Student: What is the target, and where does the binder sit on it?

Tutor: It is a polymerase nucleotidyl transferase domain-containing protein from Actinomycetes. The site combines a leucine-bearing helix, a strand with exposed backbone, and nearby loops. Every structure and binding outcome here comes from computation, not from measurement.

Student: The target sequence is: MTTDPTTSEALRARIAERRDEIEVVLRRYGATNLRLFGSVARGTATHQSDIDLMVDLSPSADNELLRVAGLTEELGDLLGTGVDVVAPTLLRETVSATAMSDAISV

The starting minibinder, 73 residues long, is: MKEEEKEVIFELMLKQARKKSSESYRDFVKELTEASDIKELYELAKRVIKEVPHPSLQMYQVYNWLEKEVKKQ

Predicted complex (target, then binder):
């Protein structure tokens, strides 16, 4: 497995190209403030890498775990690659802070 | 616990368990399939966090959610 900065750049470009479609999905789940983090944000992604995304979730009666799982599935389908969606409210503060240090708004 | 919630938790823990040896994976899958309530799932999630060398953030989300649910009961 080989890291390649152009892989990270290609994945970021794919997100940008489909940003309007991504926004429709985000709105359906009450999600805002989409941020990229992890290997794609750092420029170290490989062909095997999942895209790590962070969102803020609006208050809702729906289970937050189900909302991030749904986002993971739908954005993965939309982007044609593995996606992992996280929300700060489902993470402990210290884990959240570490993920956010790499985060890039998209 | 809703069936949707159990399915999400099952799939996420299964994804992490694939990082175990083949033998440990088979044993874990059996335990996960037999788990019937939120306390059993919470105990399995604790084992995943402890035993898998680099648990995903998704796994920490499952663990934290289960912890909150157990405390409600």
């Amino acid at each position: 497995m080989t890291t390649d900065p152009t892989t990270s750049e290609a994945l970021r470009a794919r997100i940008a190209e489909r940003r309007d479609e991504i926004e429709v999905v985000l709105r359906r789940y009450g999600a805002t403030n989409l941020r990229l983090f992890g290997s794609v944000a750092r420029g170290t992604a490989t062909h095997q890498s999942d895209i790590d995304l962070m969102v803020d979730l609006s208050p809702s009666a729906d289970n937050e775990l189900l909302r991030v799982a749904g986002l993971t599935e739908e954005l993965g389908d939309l982007l044609g690659t593995g996606v992992d969606v996280v929300a700060p409210t489902l993470l402990r503060e210290t884990v959240s802070a570490t993920a956010m240090s790499d985060a890039i708004s998209v | 616990m809703k069936e949707e919630e159990k399915e999400v938790i099952f799939e996420l823990m299964l994804k992490q368990a694939r990082k175990k040896s083949s033998e440990s994976y088979r044993d874990f899958v059996k335990e996960l399939t037999e788990a019937s309530d939120i306390k059993e799932l919470y105990e399995l999630a604790k084992r995943v966090i402890k035993e898998v060398p680099h648990p995903s953030l998704q796994m920490y989300q499952v663990y934290n959610w289960l912890e909150k649910e157990v405390k409600k009961q």

Each step mutates the incumbent, the best design so far. What happens with K15→V?

Tutor: K15, in the binder's helix 1, only grazes target D84. Predicted binding stays about level. Valine makes no lasting contact, so the lysine's glancing touch probably contributes little. The starting design remains the incumbent.

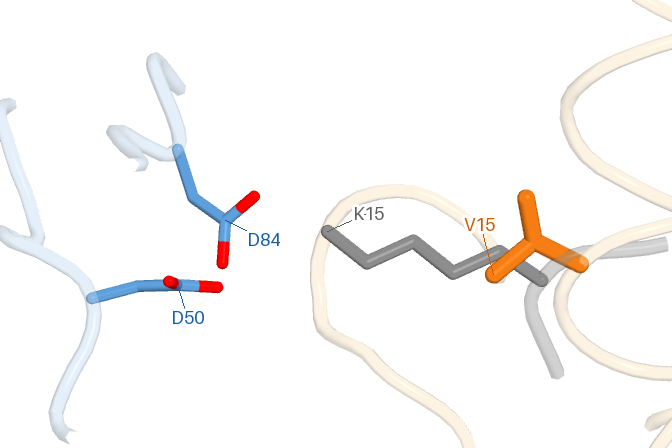
K15→V near target D50 and D84, with the old side chain gray, the new one orange and target residues blue. The close-ups each come from a single predicted structure, whose polar contacts are dashed; the text counts only contacts that most of the models share.

Student: What about W65→F, in helix 4?

Tutor: The tryptophan hydrogen-bonds to target N63 and rests against N63, L65 and L90. This mutation is predicted to diminish binding. Phenylalanine still meets N63 and L65 but loses L90 and the hydrogen bond. Binder V62 also leaves target L65, while binder L57 gains target L91. Tryptophan's larger ring and its NH may both matter.

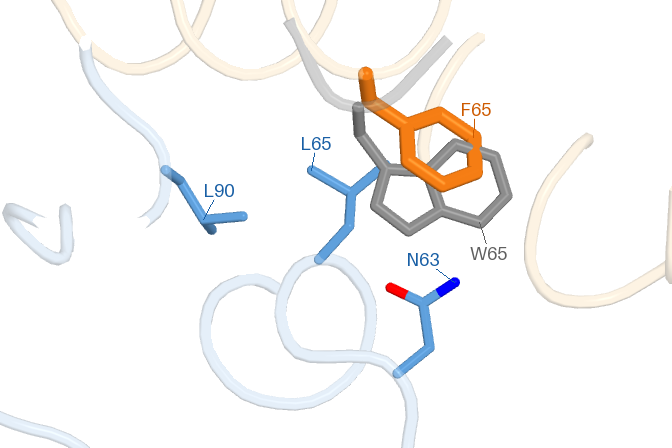
W65→F with target N63, L65 and L90.

Student: And V62→D, on the same helix?

Tutor: V62 lies against target L65. Aspartate is predicted to diminish binding sharply. The complex can no longer be placed reliably, so its contacts are unknown. The likely problem is the cost of stripping water from a charged group beside a leucine.

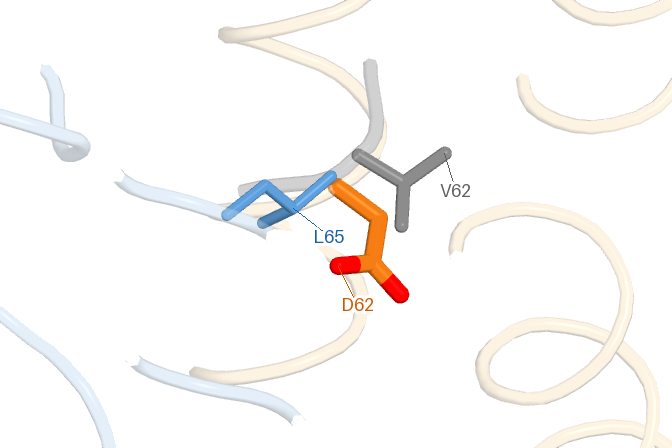
V62→D beside target L65.

Student: How does L57→K fare?

Tutor: L57, early in helix 4, touches target F37 and V86. Predicted binding hardly moves. Lysine keeps both contacts and forms a salt bridge with target D52, while binder Q58 stops touching target D84. Its long carbon stem plausibly stands in for leucine, with no net benefit from the charge pair.

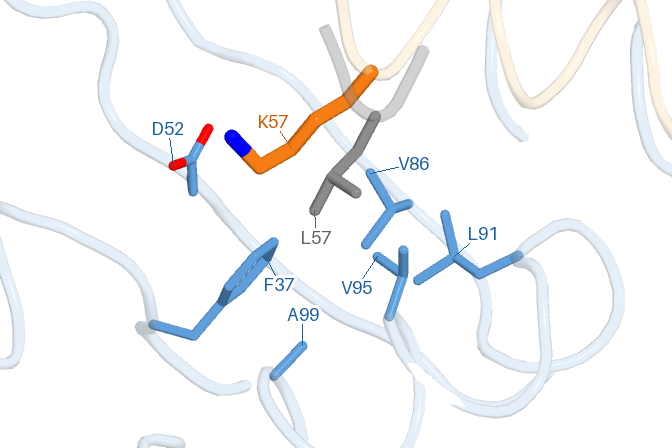
L57→K among target F37, D52, V86 and V95.

Student: What does N64→E do?

Tutor: This helix 4 asparagine hydrogen-bonds to target R92 and the backbone of target L90. Binding is predicted to stay much the same. Glutamate instead leans on target L91 and R92 and bonds to the R92 backbone. Binder Y60 gains target V95 as binder L57 loses target V86, so the exchanges may cancel.

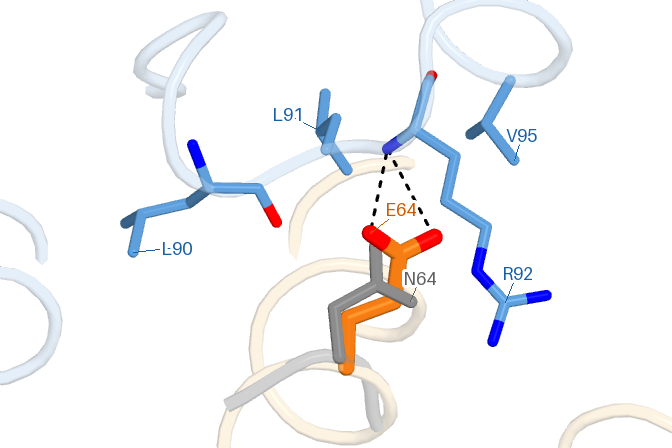
N64→E with target L90, L91, R92 and V95.

Student: And Q61→L?

Tutor: Q61, in helix 4, hydrogen-bonds to the target backbone at V85 and A87 and nestles against V86, L90 and L91. Leucine is predicted to diminish binding. It keeps the packing, and binder L57 gains target V95, but the hydrogen bonds vanish. Exposed backbone presumably needs a polar partner, and glutamine's amide can both donate and accept.

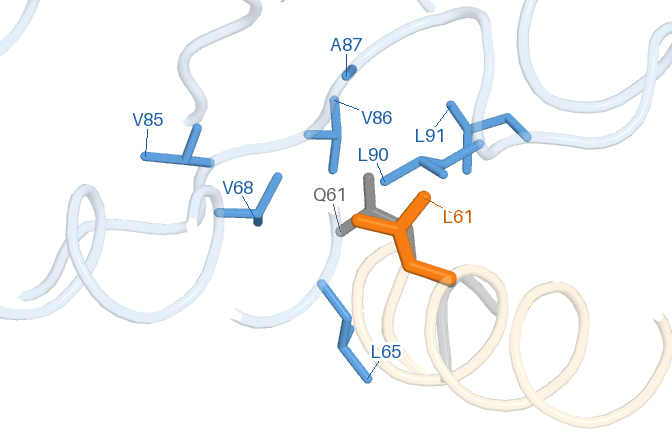
Q61→L with target V85, V86, A87, L90 and L91.

Student: What comes of M59→F?

Tutor: Although in helix 4, M59 has no persistent contact with the target. Predicted binding is essentially unchanged. Phenylalanine finds no partner either, which suggests the position lies outside the interface.

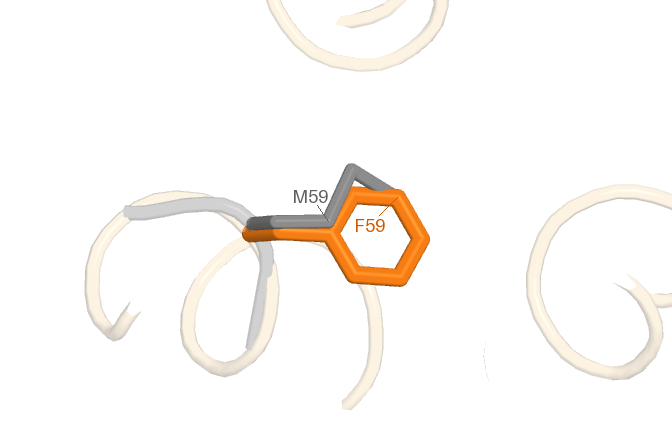
M59→F, with no target residue close enough to draw.

Student: How about E5→Q, in helix 1?

Tutor: E5 hydrogen-bonds to target N63 and touches N63 and L66. The swap is predicted to diminish binding. Glutamine keeps the packing, but neither it nor binder W65 now hydrogen-bonds to N63. The carboxylate, a stronger acceptor, may organize this polar cluster.

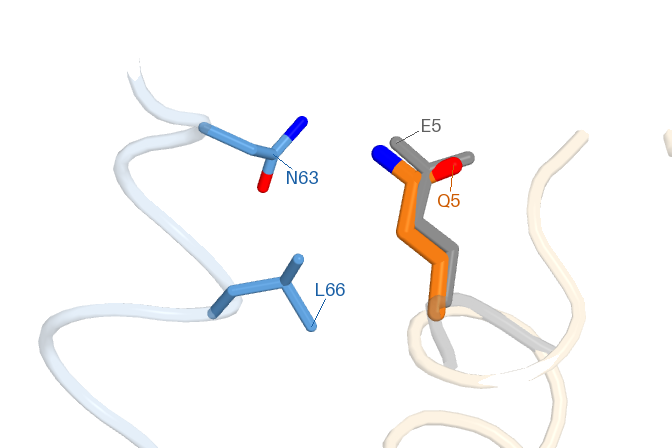
E5→Q beside target N63 and L66.

Student: And I9→V?

Tutor: I9 reaches from helix 1 to target L65. Predicted binding holds roughly steady. The shorter valine just brushes L65, and binder V8 and V62 lose target L66 and L65, respectively. This packing seems to tolerate some loosening.

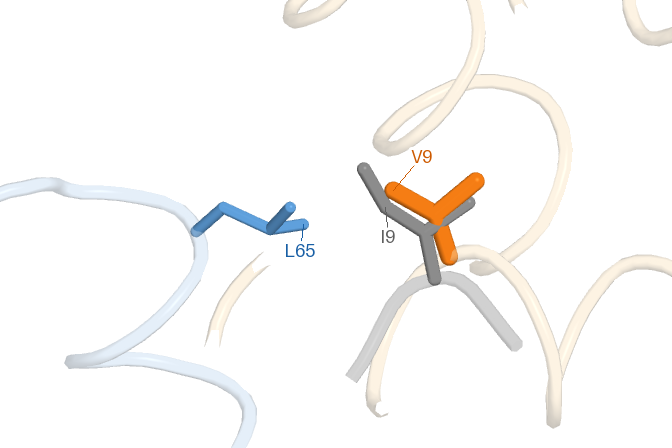
I9→V next to target L65.

Student: What about V62→W?

Tutor: The incumbent is still the starting design, with V62 against target L65. Tryptophan is predicted to diminish binding. It still touches L65, but binder L57 loses target V86 and binder Q61 loses target L91. Its bulk may nudge helix 4 out of place. Together with aspartate, it suggests this position prefers something small and nonpolar.

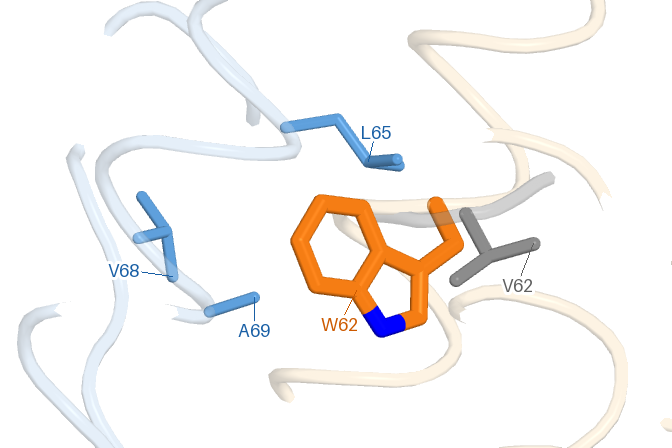
V62→W with target L65, V68 and A69.

Student: How does Y63→N turn out?

Tutor: Binder Y63, in helix 4, only skims target R92. The prediction shows little change in binding. Asparagine makes no regular contact, and binder L57 slips off target V86. The ring appears dispensable in this design.

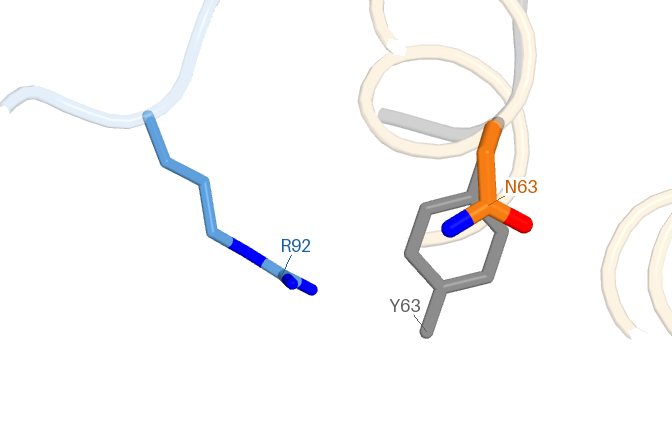
Y63→N near target R92.

Student: And E5→F?

Tutor: This replaces the glutamate that bonds to target N63 and touches L66. Phenylalanine is predicted to diminish binding. It touches both residues but cannot make the hydrogen bond. Binder V8 and V62 lose target L65, though binder L57 gains target V95. As with glutamine, packing alone seems a poor substitute for the carboxylate.

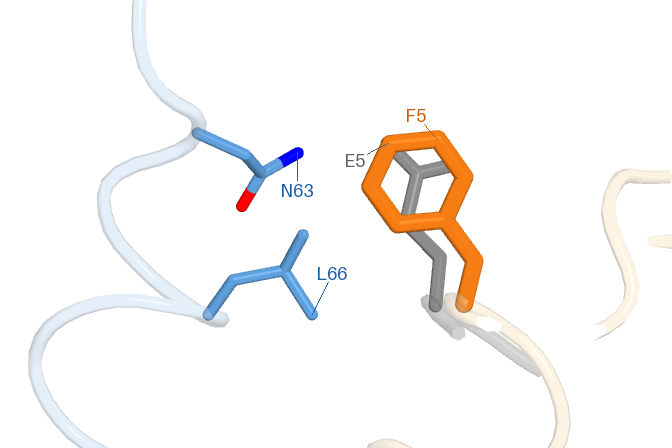
E5→F with target N63 and L66.

Student: What happens with L57→Y?

Tutor: The leucine sits against target F37 and V86. Tyrosine is predicted to boost binding, and this design becomes the incumbent. The ring keeps F37 and trades V86 for target V95 and A99, while binder Y60 also meets V95. A broad aromatic side chain probably covers this nonpolar patch better than leucine or lysine.

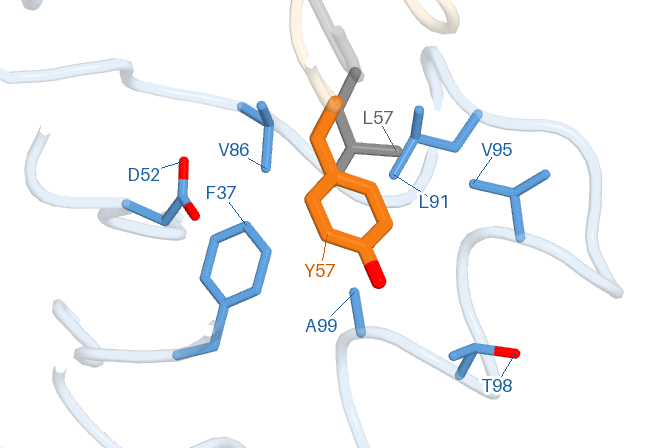
L57→Y among target F37, V86, V95 and A99.

Student: With Y57 carried forward, what does Q58→R do?

Tutor: Here Q58, in helix 4, touches target D84 and hydrogen-bonds to target T72 and the V85 backbone. The mutation is predicted to diminish binding. Arginine touches T72 and D84 but makes neither hydrogen bond, and binder Y60 loses target V95. The shorter amide likely fits the strand better.

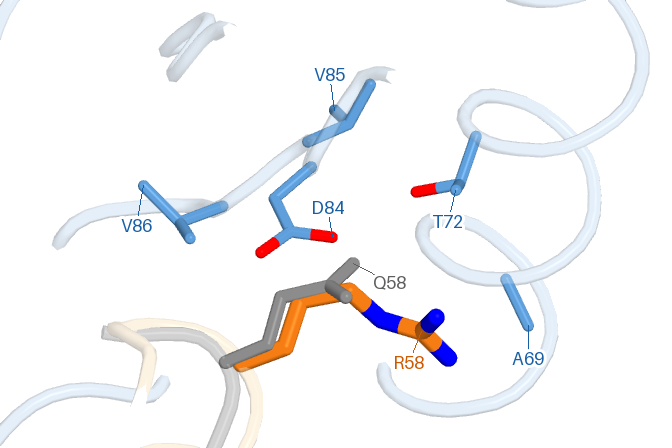
Q58→R with target T72, D84 and V85.

Student: And Y25→L, in helix 2?

Tutor: Y25 has no stable target contact in the incumbent. Leucine is predicted to diminish binding. It has no such contact either, so the contacts leave this result unexplained.

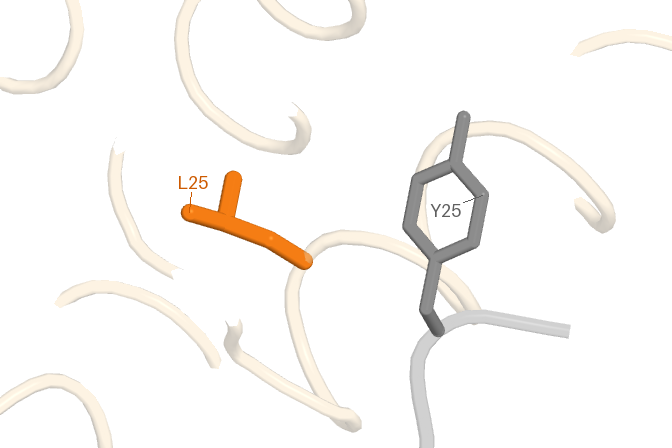
Y25→L, with the old binder laid onto the new pose and no target residue near enough to draw.

Student: What about S56→M?

Tutor: S56, in the loop before helix 4, lightly brushes target D84. This step is predicted to diminish binding. Methionine finds no steady partner, binder K15 loses a salt bridge it makes to target D50 in the incumbent, and binder N64 gains packing against target R92. Serine often caps the start of a helix, so its role may be structural.

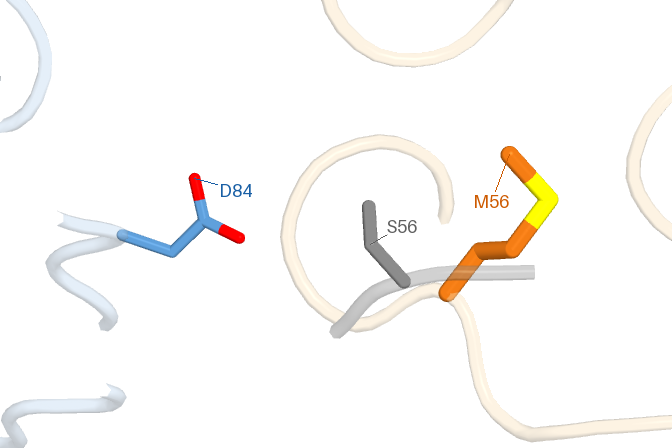
S56→M near target D84.

Student: How does L12→K fare?

Tutor: L12, in helix 1, makes no sustained contact with the target. Lysine is predicted to boost binding greatly, and it joins Y57 in the incumbent. K12 has no steady contact either, but the binder shifts position. Binder E4 leaves target L66 and binder E5 leaves target N63, while binder K19 forms a salt bridge with target D84 and binder Y25 settles against target A69 and T72. The effect seems indirect: a charge replacing a leucine may alter how the helices pack and favor presenting helix 2.

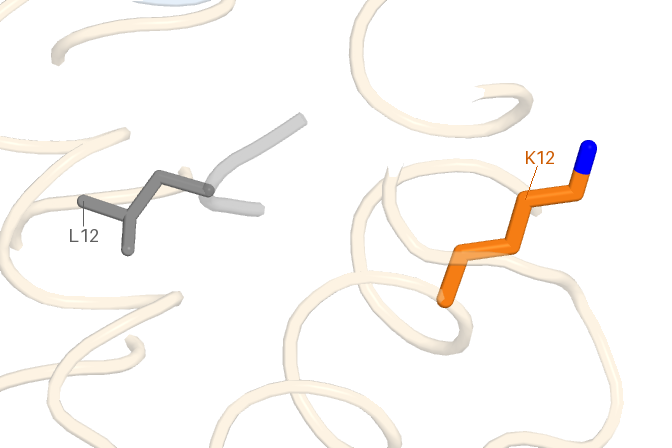
L12→K, with the old binder overlaid on the new pose and no target residue within drawing range.

Student: And Q58→R on this incumbent?

Tutor: Q58 now touches target D84 and hydrogen-bonds to it and to the V85 backbone. Arginine is predicted to diminish binding severely. It forms a salt bridge with D84 and touches V85, but loses the backbone bond. The binder moves again: its K19 and Y25 lose the contacts just described, and its E4 and E5 return to the target. Arginine may compete with K19 for D84, and in both backgrounds it fails to replace glutamine's bond to the strand.

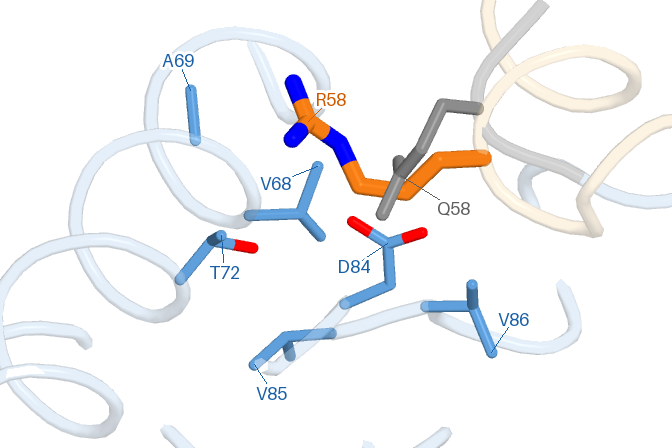
Q58→R among target A69, T72, D84 and V85.

Student: Which design is best overall?

Tutor: The one carrying L57→Y and L12→K, which is predicted to bind far better than the start and has a confidently modelled interface. Its sequence is: MKEEEKEVIFEKMLKQARKKSSESYRDFVKELTEASDIKELYELAKRVIKEVPHPSYQMYQVYNWLEKEVKKQ

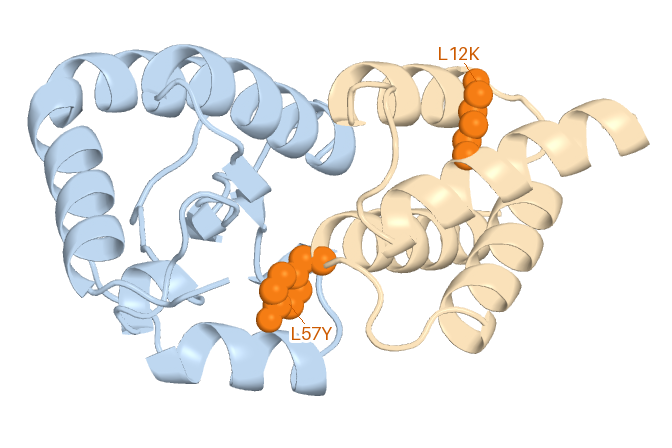
The whole final complex, with the target pale blue, the binder pale orange and the side chains from L12→K and L57→Y as orange spheres.

Student: So what does this target want from a binder?

Tutor: The predictions favor helix 4 as the anchor, with glutamines at 58 and 61 bonding to the target backbone at V85 and A87. They favor tyrosine at 57 against target F37 and V95, a small nonpolar residue at 62 against target L65, and tryptophan at 65 for target N63 and L90. At the rim, binder Y63, N64 and E67 engage target R92, and binder K68 pairs with target E64, though 63 and 64 tolerate substitution in the starting design.

They also favor lysine at 12, with helix 2 taking over from helix 1. Binder Y25, V29, K30 and T33 then cover the target helix around L66 and A69, binder R26 pairs with target E73 and E74, and binder K19 with target D50 and D84. No step tests those residues individually in that arrangement.

The predictions argue against aspartate or tryptophan at 62, arginine at 58, leucine at 61 or 25, phenylalanine at 65 and methionine at 56. While helix 1 faces the target, they also favor keeping glutamate at 5. Above all, they discourage giving up a well-placed hydrogen bond for packing alone.